User: What is the target?

Reply: It is a DUF5678 domain-containing protein from a Chloroflexota bacterium, possibly just one domain of it.

User: Where does the binder, an antibody Fv, sit? Here are the sequences.

Target: MKKMRETQAAYTPNSSLTIALPEIVAKDLNAIAKSEGIAVDQVVGNAIASYRRELGHRKIEAEIEAYHRKYPRLRARYLGKYIAMHNGRVVDHDQDPSALYLRIRKRFGNTPVLMRQVENVVEREIVIRSPRLEPVK

Starting design: VH: EVKLEESGGGLVQPGGSMKLSCVASGFKVSDNEINWVRQSPEKGLDWVAEIDQEPDKDVTHYAESVKGRFTISRDDSKNSVYLQMNNLRPEDTGIYYCTPIIANKLYWGQGTLVTVSA VL: DVVMTQTPLSLPVSLGDQASISCRSSQSLLNVFGYTFLHWFLQKPGQSPKLLIYKVSNRFSGVPERFSGSGSGTDFTLKISRVEAEDLGVYFCSQLNGLGITFGGGTKLEIK

Predicted starting complex, target first:
């Protein structure tokens, strides 16, 4: 439950954002600022940067999982090529990873995108890399 | 929040045609793999079709039981997915769900009922 | 062509009991990278299925801790430690391992 303070019709680009915080959150921010010896706005900035990094890590992990889930189909189409995955889909590919990287950076900027080569992986490699819960006889 | 609204179901005679629609919000259909899954008392949950977007072409797959009769498609400007069903048979009767995969999790709409009966 | 077989088909319980539902696949769901995309859904009467557990053992957001999933390879189990009235309905397992999406036949959890 959040309520933004209304800025009159004069809200302009680069204006600061004012929001109302629950009392518990405001108290936490003040306590952290006091403990760290820094201003509250710097605590918020640090927290947002940390949260952005966490979101980025979670996005890349989801892309890795999508690659692994889709691998039989990706292998059939892209074996040996480099692919770029965004939101679980292949959005670009190339045999030249440098060319792919430049196109992806231009298109997606700082948005996390998984880039990797589609490799041939065999059952023997799975057993070695992931010692599995096969029944012991 | 992911929301899906299926529509277009109803009563149709064997051999007939019908087009189902699914309007999505909370995600882009162009960004995610989207499926149709149907449910009947006799067969339970039964995957029907998938559409995924890739740079060279849309990638579609169909259950063997519907291949050649059903076509999945999407309209990115309306954030919608469709299932064109032709040459319908009584065994196609069921509730049809639009089921995107988002972050490797399958989501479900409310479903739309298709009844194929003389 | 992955076939998913659930047992039992019907599971009568008293409230407060533990429930255990089995799902078996016709082939291993452990993919070449060590992942298993085996999910569990609950369909309450008159509703569409809802995600409970993803990747064998991970509870989806808002799912109570009394639900747990386990298993590997071809054998998977969903357990409910203390059944509540809101848990009644049909449970489905499903695999999404890039071999098409297939579903178990369902297990109806109902009051004795």
């Amino acid at each position: 439950m959040k309520k933004m303070r209304e800025t009159q019709a004069a809200y302009t680009p680069n204006s600061s954002l004012t929001i109302a915080l629950p009392e518990i959150v405001a108290k936490d921010l003040n306590a952290i600022a006091k403990s760290e010896g820094i201003a509250v706005d710097q605590v918020v900035g640090n927290a947002i940067a940390s949260y952005r990094r966490e979101l980025g890590h979670r996005k890349i992990e989801a892309e890795i999982e999508a690659y692994h889930r889709k691998y039989p189909r990706l292998r059939a189409r892209y074996l040996g090529k480099y692919i770029a995955m965004h939101n679980g889909r292949v959005v670009d590919h190339d045999q030249d990873p440098s060319a792919l990287y430049l196109r992806i950076r231009k298109r997606f900027g700082n948005t996390p995108v998984l880039m990797r080569q589609v490799e041939n992986v065999v059952e023997r490699e799975i057993v070695i890399r992931s010692p599995r819960l096969e029944p012991v006889k | 929040e992911v929301k899906l609204e299926e529509s277009g179901g109803g009563l149709v005679q064997p051999g007939g045609s019908m087009k189902l629609s699914c309007v999505a919000s909370g995600f882009k259909v162009s960004d995610n793999e989207i499926n149709w899954v149907r449910q009947s008392p006799e067969k339970g949950l039964d995957w029907v079709a998938e559409i995924d977007q890739e740079p060279d072409k849309d990638v579609t797959h169909y259950a063997e039981s519907v291949k050649g009769r059903f076509t999945i498609s999407r309209d990115d400007s309306k954030n919608s997915v469709y299932l064109q069903m032709n040459n319908l048979r009584p065994e196609d009767t069921g509730i049809y769900y639009c089921t995107p995969i988002i972050a490797n999790k399958l989501y479900w709409g409310q479903g739309t009922l298709v009844t194929v009966s003389a | 062509d992955v076939v998913m077989t659930q047992t039992p088909l019907s599971l009568p319980v008293s409230l407060g009991d533990q429930a255990s539902i089995s799902c078996r696949s016709s082939q291993s769901l452990l993919n070449v990278f060590g992942y298993t995309f085996l999910h569990w859904f609950l369909q309450k009467p008159g509703q569409s299925p809802k995600l409970l557990i993803y990747k064998v053992s991970n509870r989806f957001s808002g799912v109570p801790e009394r639900f747990s999933g386990s298993g590997s390879g071809t054998d998977f189990t969903l357990k409910i430690s203390r059944v509540e009235a809101e848990d009644l309905g049909v449970y489905f397992c499903s695999q999404l391992n890039g071999l098409g999406i297939t579903f178990g036949g369902g297990t109806k959890l109902e009051i004795k």

Reply: It covers a helical stretch from target Ala62 to Tyr78, the loop at Asn87, the strand from Arg89 to His93, and Val121. Numbering runs sequentially along each chain, without an antibody scheme. All structures and binding outcomes here are computed, not measured.

User: Does heavy-chain Q53N/light-chain N97G leave affinity intact?

Reply: Predicted affinity actually increases, so this candidate becomes the working design. In CDR-H2, the shorter Asn53 keeps the glutamine's packing and backbone hydrogen bond with target Arg89. Light-chain position 97 only grazes target Arg69, before and after. The contacts don't explain the gain.

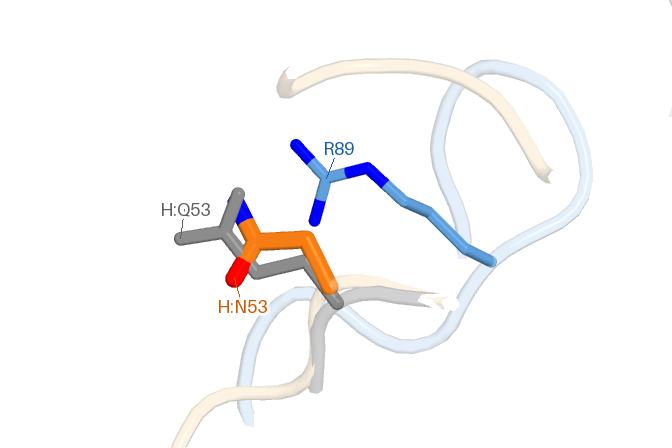
Heavy-chain Q53N beside target Arg89, with the old side chain gray, the new one orange and target residues blue. Dashes in these pictures mark polar contacts in a single prediction; a bond that most other predictions lack is treated as absent in the text.

User: Is light-chain L30I/L99G a help, a hindrance, or neither?

Reply: Neither, by prediction, so the working design stays. Position 30 in CDR-L1 has no stable target contact with either residue, and position 99 in CDR-L3 merely brushes target Arg73. Both leucines seem peripheral to binding.

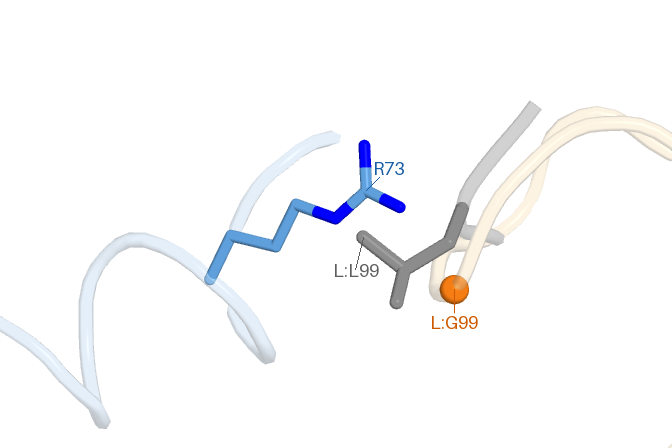
Light-chain L99G with target Arg73.

User: What verdict would you give heavy-chain P55G/N104S?

Reply: Unfavourable; predicted binding goes down, and both mutations are dropped. Pro55 lies against the target strand from Val90 to His93, whereas glycine offers only a backbone hydrogen bond to Val90. In CDR-H3, Asn104 hydrogen-bonds to target Arg69 and the Ala62 backbone and packs against Glu65 and Ala66; serine hardly reaches that helix. Either loss could be responsible.

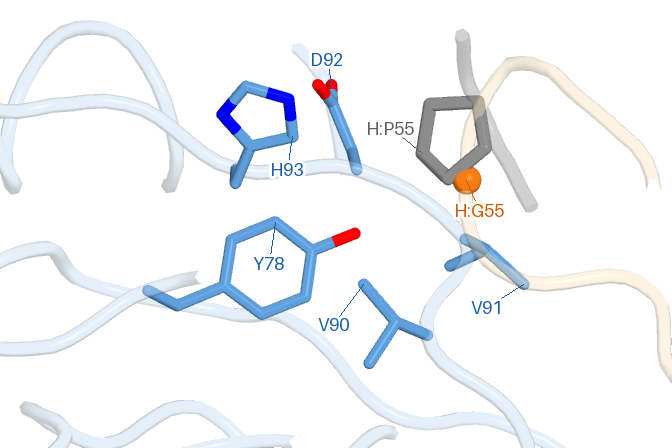
Heavy-chain P55G with target Tyr78 and Val90 through His93.

User: Does heavy-chain D31K/light-chain N31H improve complementarity?

Reply: No, modelled binding worsens sharply, and the candidate is discarded. Heavy-chain Asp31, in CDR-H1, forms a salt bridge with target Arg89. Lysine loses it, and heavy-chain Ser30 and Asn53 also let go of that arginine. Light-chain His31 preserves the hydrogen bond to the target His68 backbone and adds packing, so the charge reversal is the likelier cause.

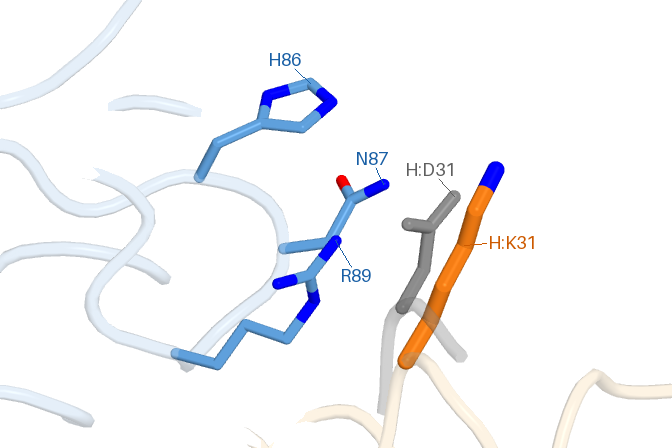
Heavy-chain D31K with target His86, Asn87 and Arg89.

User: After light-chain V32E/G97R, how well does the binder bind?

Reply: Less well than before, according to the prediction, so neither mutation stays. Val32 rests against target Val121, while glutamate only skims it and nearby residues, including Glu125. A charge may suit that nonpolar contact poorly. Arg97 finds no lasting partner, and heavy-chain Asn53 loses its hydrogen bond to target Arg89.

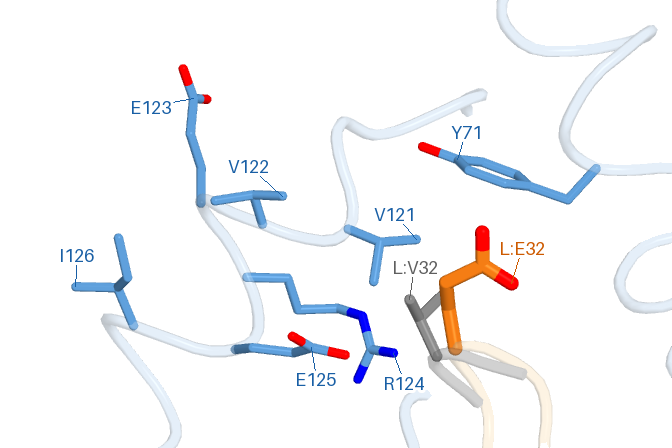
Light-chain V32E with target Tyr71 and Val121 through Ile126.

User: Does affinity survive heavy-chain E54D/light-chain V32P?

Reply: No, computed affinity drops, and the working design stands. Asp54 retains the glutamate's salt bridge with target Arg77 and hydrogen bond to Tyr78. However, light-chain Pro32 loses Val121, and heavy-chain Pro55 slips off target His93. Lost packing may be the cost, though neither mutation is tested alone.

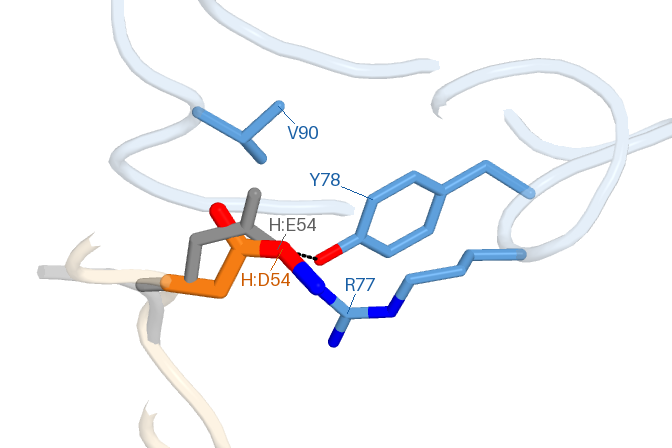
Heavy-chain E54D with target Arg77, Tyr78 and Val90.

User: Would heavy-chain E33R/light-chain F37L help or hinder?

Reply: It is a major predicted hindrance and is set aside. Heavy-chain Glu33 forms salt bridges with target Arg69, Lys70 and Arg73, and light-chain Phe37 packs against Glu65 and Arg69. The candidate has no reliable modelled pose, so its contacts are unknown. Repulsion between arginine and that basic cluster is plausible, but losing the aromatic ring could contribute.

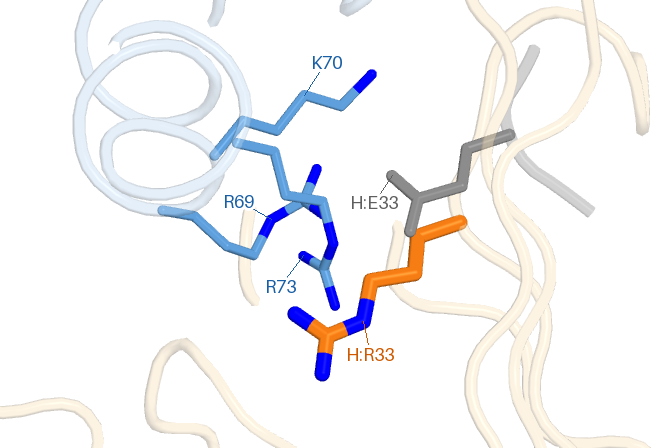
Heavy-chain E33R with target Arg69, Lys70 and Arg73.

User: How do you judge light-chain V32P/Y35K?

Reply: Neutral; predicted binding is flat, and neither is adopted here. This time Pro32 does pack against target Val121, and also Glu123, so proline's fit seems to depend on its surroundings. Lys35 keeps the tyrosine's hydrogen bond and packing with target His68 but gives up Glu65.

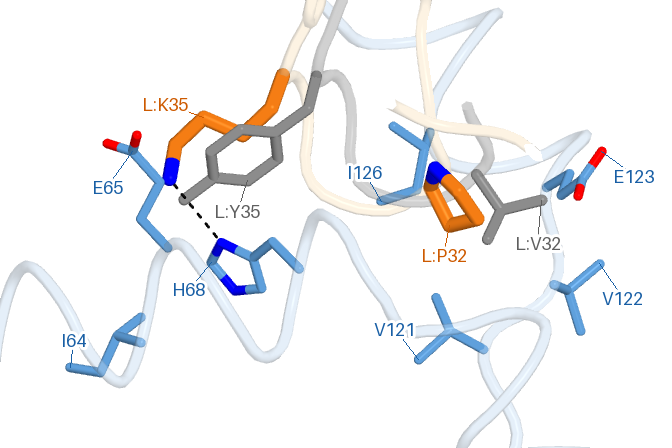
Light-chain V32P/Y35K near target Glu65, His68, Val121 and Glu123.

User: Does heavy-chain S30D/E33Y make a better match with the target?

Reply: No, binding is predicted to worsen, so the working design is unchanged. Asp30 keeps the serine's backbone hydrogen bond to target Arg89. Tyr33 trades the salt bridges to the basic cluster for a hydrogen bond to Arg73. Together with the arginine result, this suggests position 33 needs its negative charge.

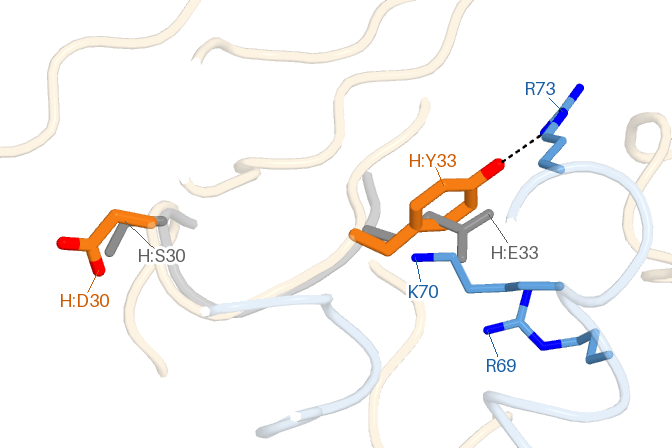
Heavy-chain S30D/E33Y with target Arg69, Lys70 and Arg73.

User: How well does it bind after heavy-chain N32R/light-chain Y35K?

Reply: Probably better than before, and this becomes the working design. Heavy-chain Asn32 scarcely meets the target, whereas the longer arginine packs against Asn87. Light-chain Lys35 again holds target His68. Elsewhere, heavy-chain Asn104 gains a hydrogen bond to the target Ala66 backbone, and light-chain Val32 and Phe33 pick up target Tyr71 and Tyr67, respectively. The earlier neutral result with Y35K hints at a role for Arg32, without isolating it.

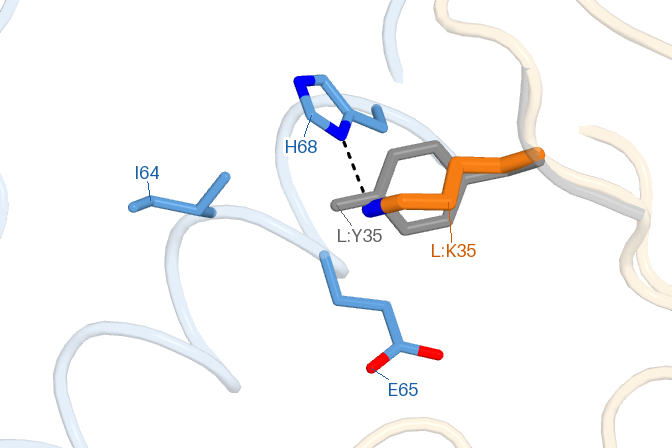
Light-chain Y35K with target Ile64, Glu65 and His68.

User: Is affinity preserved with heavy-chain D52E/P55V?

Reply: It actually rises in the prediction, and both mutations join the working design. Glu52 keeps the salt bridge to target Lys70, while its bridge to Arg89 gives way to packing. Unlike proline, Val55 has a backbone NH, and it forms a backbone hydrogen bond with target Val90. Unlike glycine, it also packs against Val90 and His93. That combination may outweigh losses elsewhere, including heavy-chain Glu33's bridge to Lys70, though Glu52 may share the credit.

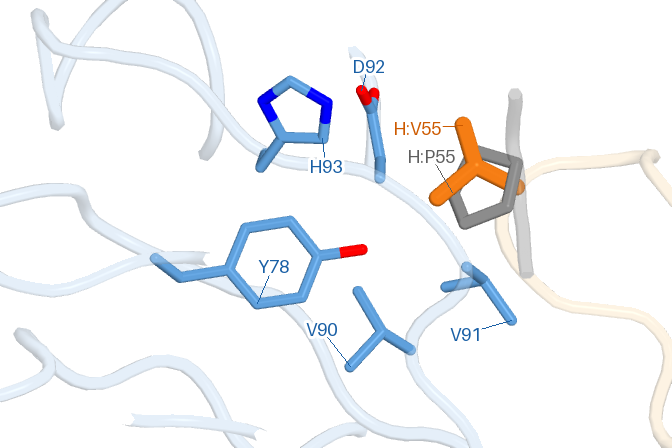
Heavy-chain P55V with target Tyr78 and Val90 through His93.

User: Is light-chain F33Q/L99Q a help, a hindrance, or neither?

Reply: A hindrance, as modelled, so it is not kept. Phe33 nestles against target Tyr67, His68 and Tyr71; glutamine retains only His68, and light-chain Lys35 loses its hydrogen bond there. Position 99 has almost no contact to lose, which points to the missing ring on this aromatic patch.

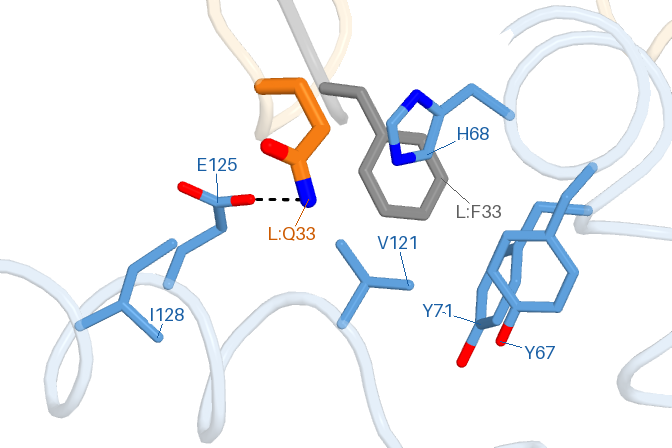
Light-chain F33Q near target Tyr67, His68, Tyr71 and Val121.

User: What is your verdict on heavy-chain V55P/light-chain K35Y?

Reply: Unfavourable; expected binding falls, so the working design keeps valine and lysine. Both mutations restore starting residues. Heavy-chain Pro55 still packs along the target strand but loses the backbone bond to Val90. Light-chain Tyr35 touches target His68 without hydrogen-bonding here, and light-chain Val32 and Phe33 lose target Tyr71 and Tyr67. At least one of the two reversed mutations appears useful.

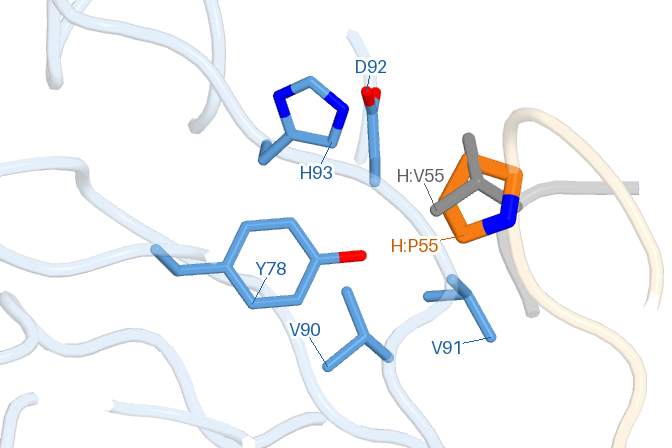
Heavy-chain V55P with target Tyr78 and Val90 through His93.

User: Does heavy-chain K28V/light-chain G98T improve complementarity?

Reply: No, predicted binding is essentially unchanged, and the working design stays. Neither position holds the target consistently, before or after. Heavy-chain Asn53 gains a hydrogen bond to target Arg89, with no evident benefit.

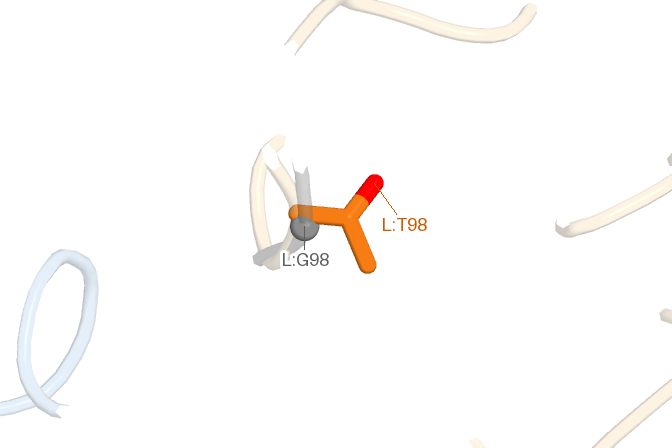
Light-chain G98T, with no target residue close enough to be drawn.

User: Which design comes out best overall?

Reply: The one carrying heavy-chain N32R/D52E/Q53N/P55V and light-chain Y35K/N97G. It is predicted to bind far better than the start, with moderate confidence in the modelled interface.

Final design: VH: EVKLEESGGGLVQPGGSMKLSCVASGFKVSDREINWVRQSPEKGLDWVAEIENEVDKDVTHYAESVKGRFTISRDDSKNSVYLQMNNLRPEDTGIYYCTPIIANKLYWGQGTLVTVSA VL: DVVMTQTPLSLPVSLGDQASISCRSSQSLLNVFGKTFLHWFLQKPGQSPKLLIYKVSNRFSGVPERFSGSGSGTDFTLKISRVEAEDLGVYFCSQLGGLGITFGGGTKLEIK

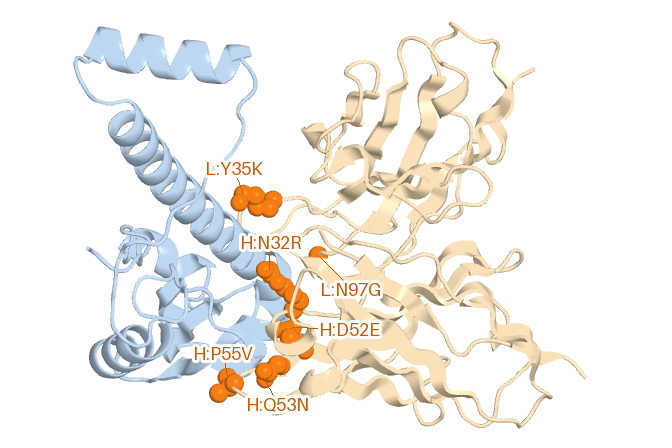
The whole final complex, with the target pale blue, the binder pale orange and side chains that differ from the start as orange spheres.

User: What does this target want from a binder?

Reply: The predictions favor an acidic heavy chain facing the target's basic residues: Asp31 at Arg89, Glu33 at Arg69, Glu50 at Arg73, Glu52 at Lys70 and Glu54 at Arg77. They also favor heavy-chain Arg32 reaching target Asn87, Asn104 hydrogen-bonding along the helix, and a residue such as valine at 55 that both packs against the strand and bonds to its backbone.

On the light chain, they favor aromatic Phe33 against target Tyr67, His68 and Tyr71, a small nonpolar residue at 32 beside Val121, and Lys35 and Phe37 around His68 and Arg69. Heavy-chain 28 and light-chain 30, 98 and 99 seem to matter little.

Since the mutations come in pairs, individual effects remain inferences. The changes to avoid appear to be positive charge at heavy-chain 31 or 33, loss of the acid at 33, trimming heavy-chain 55 or 104, and polar replacements at light-chain 32 or 33.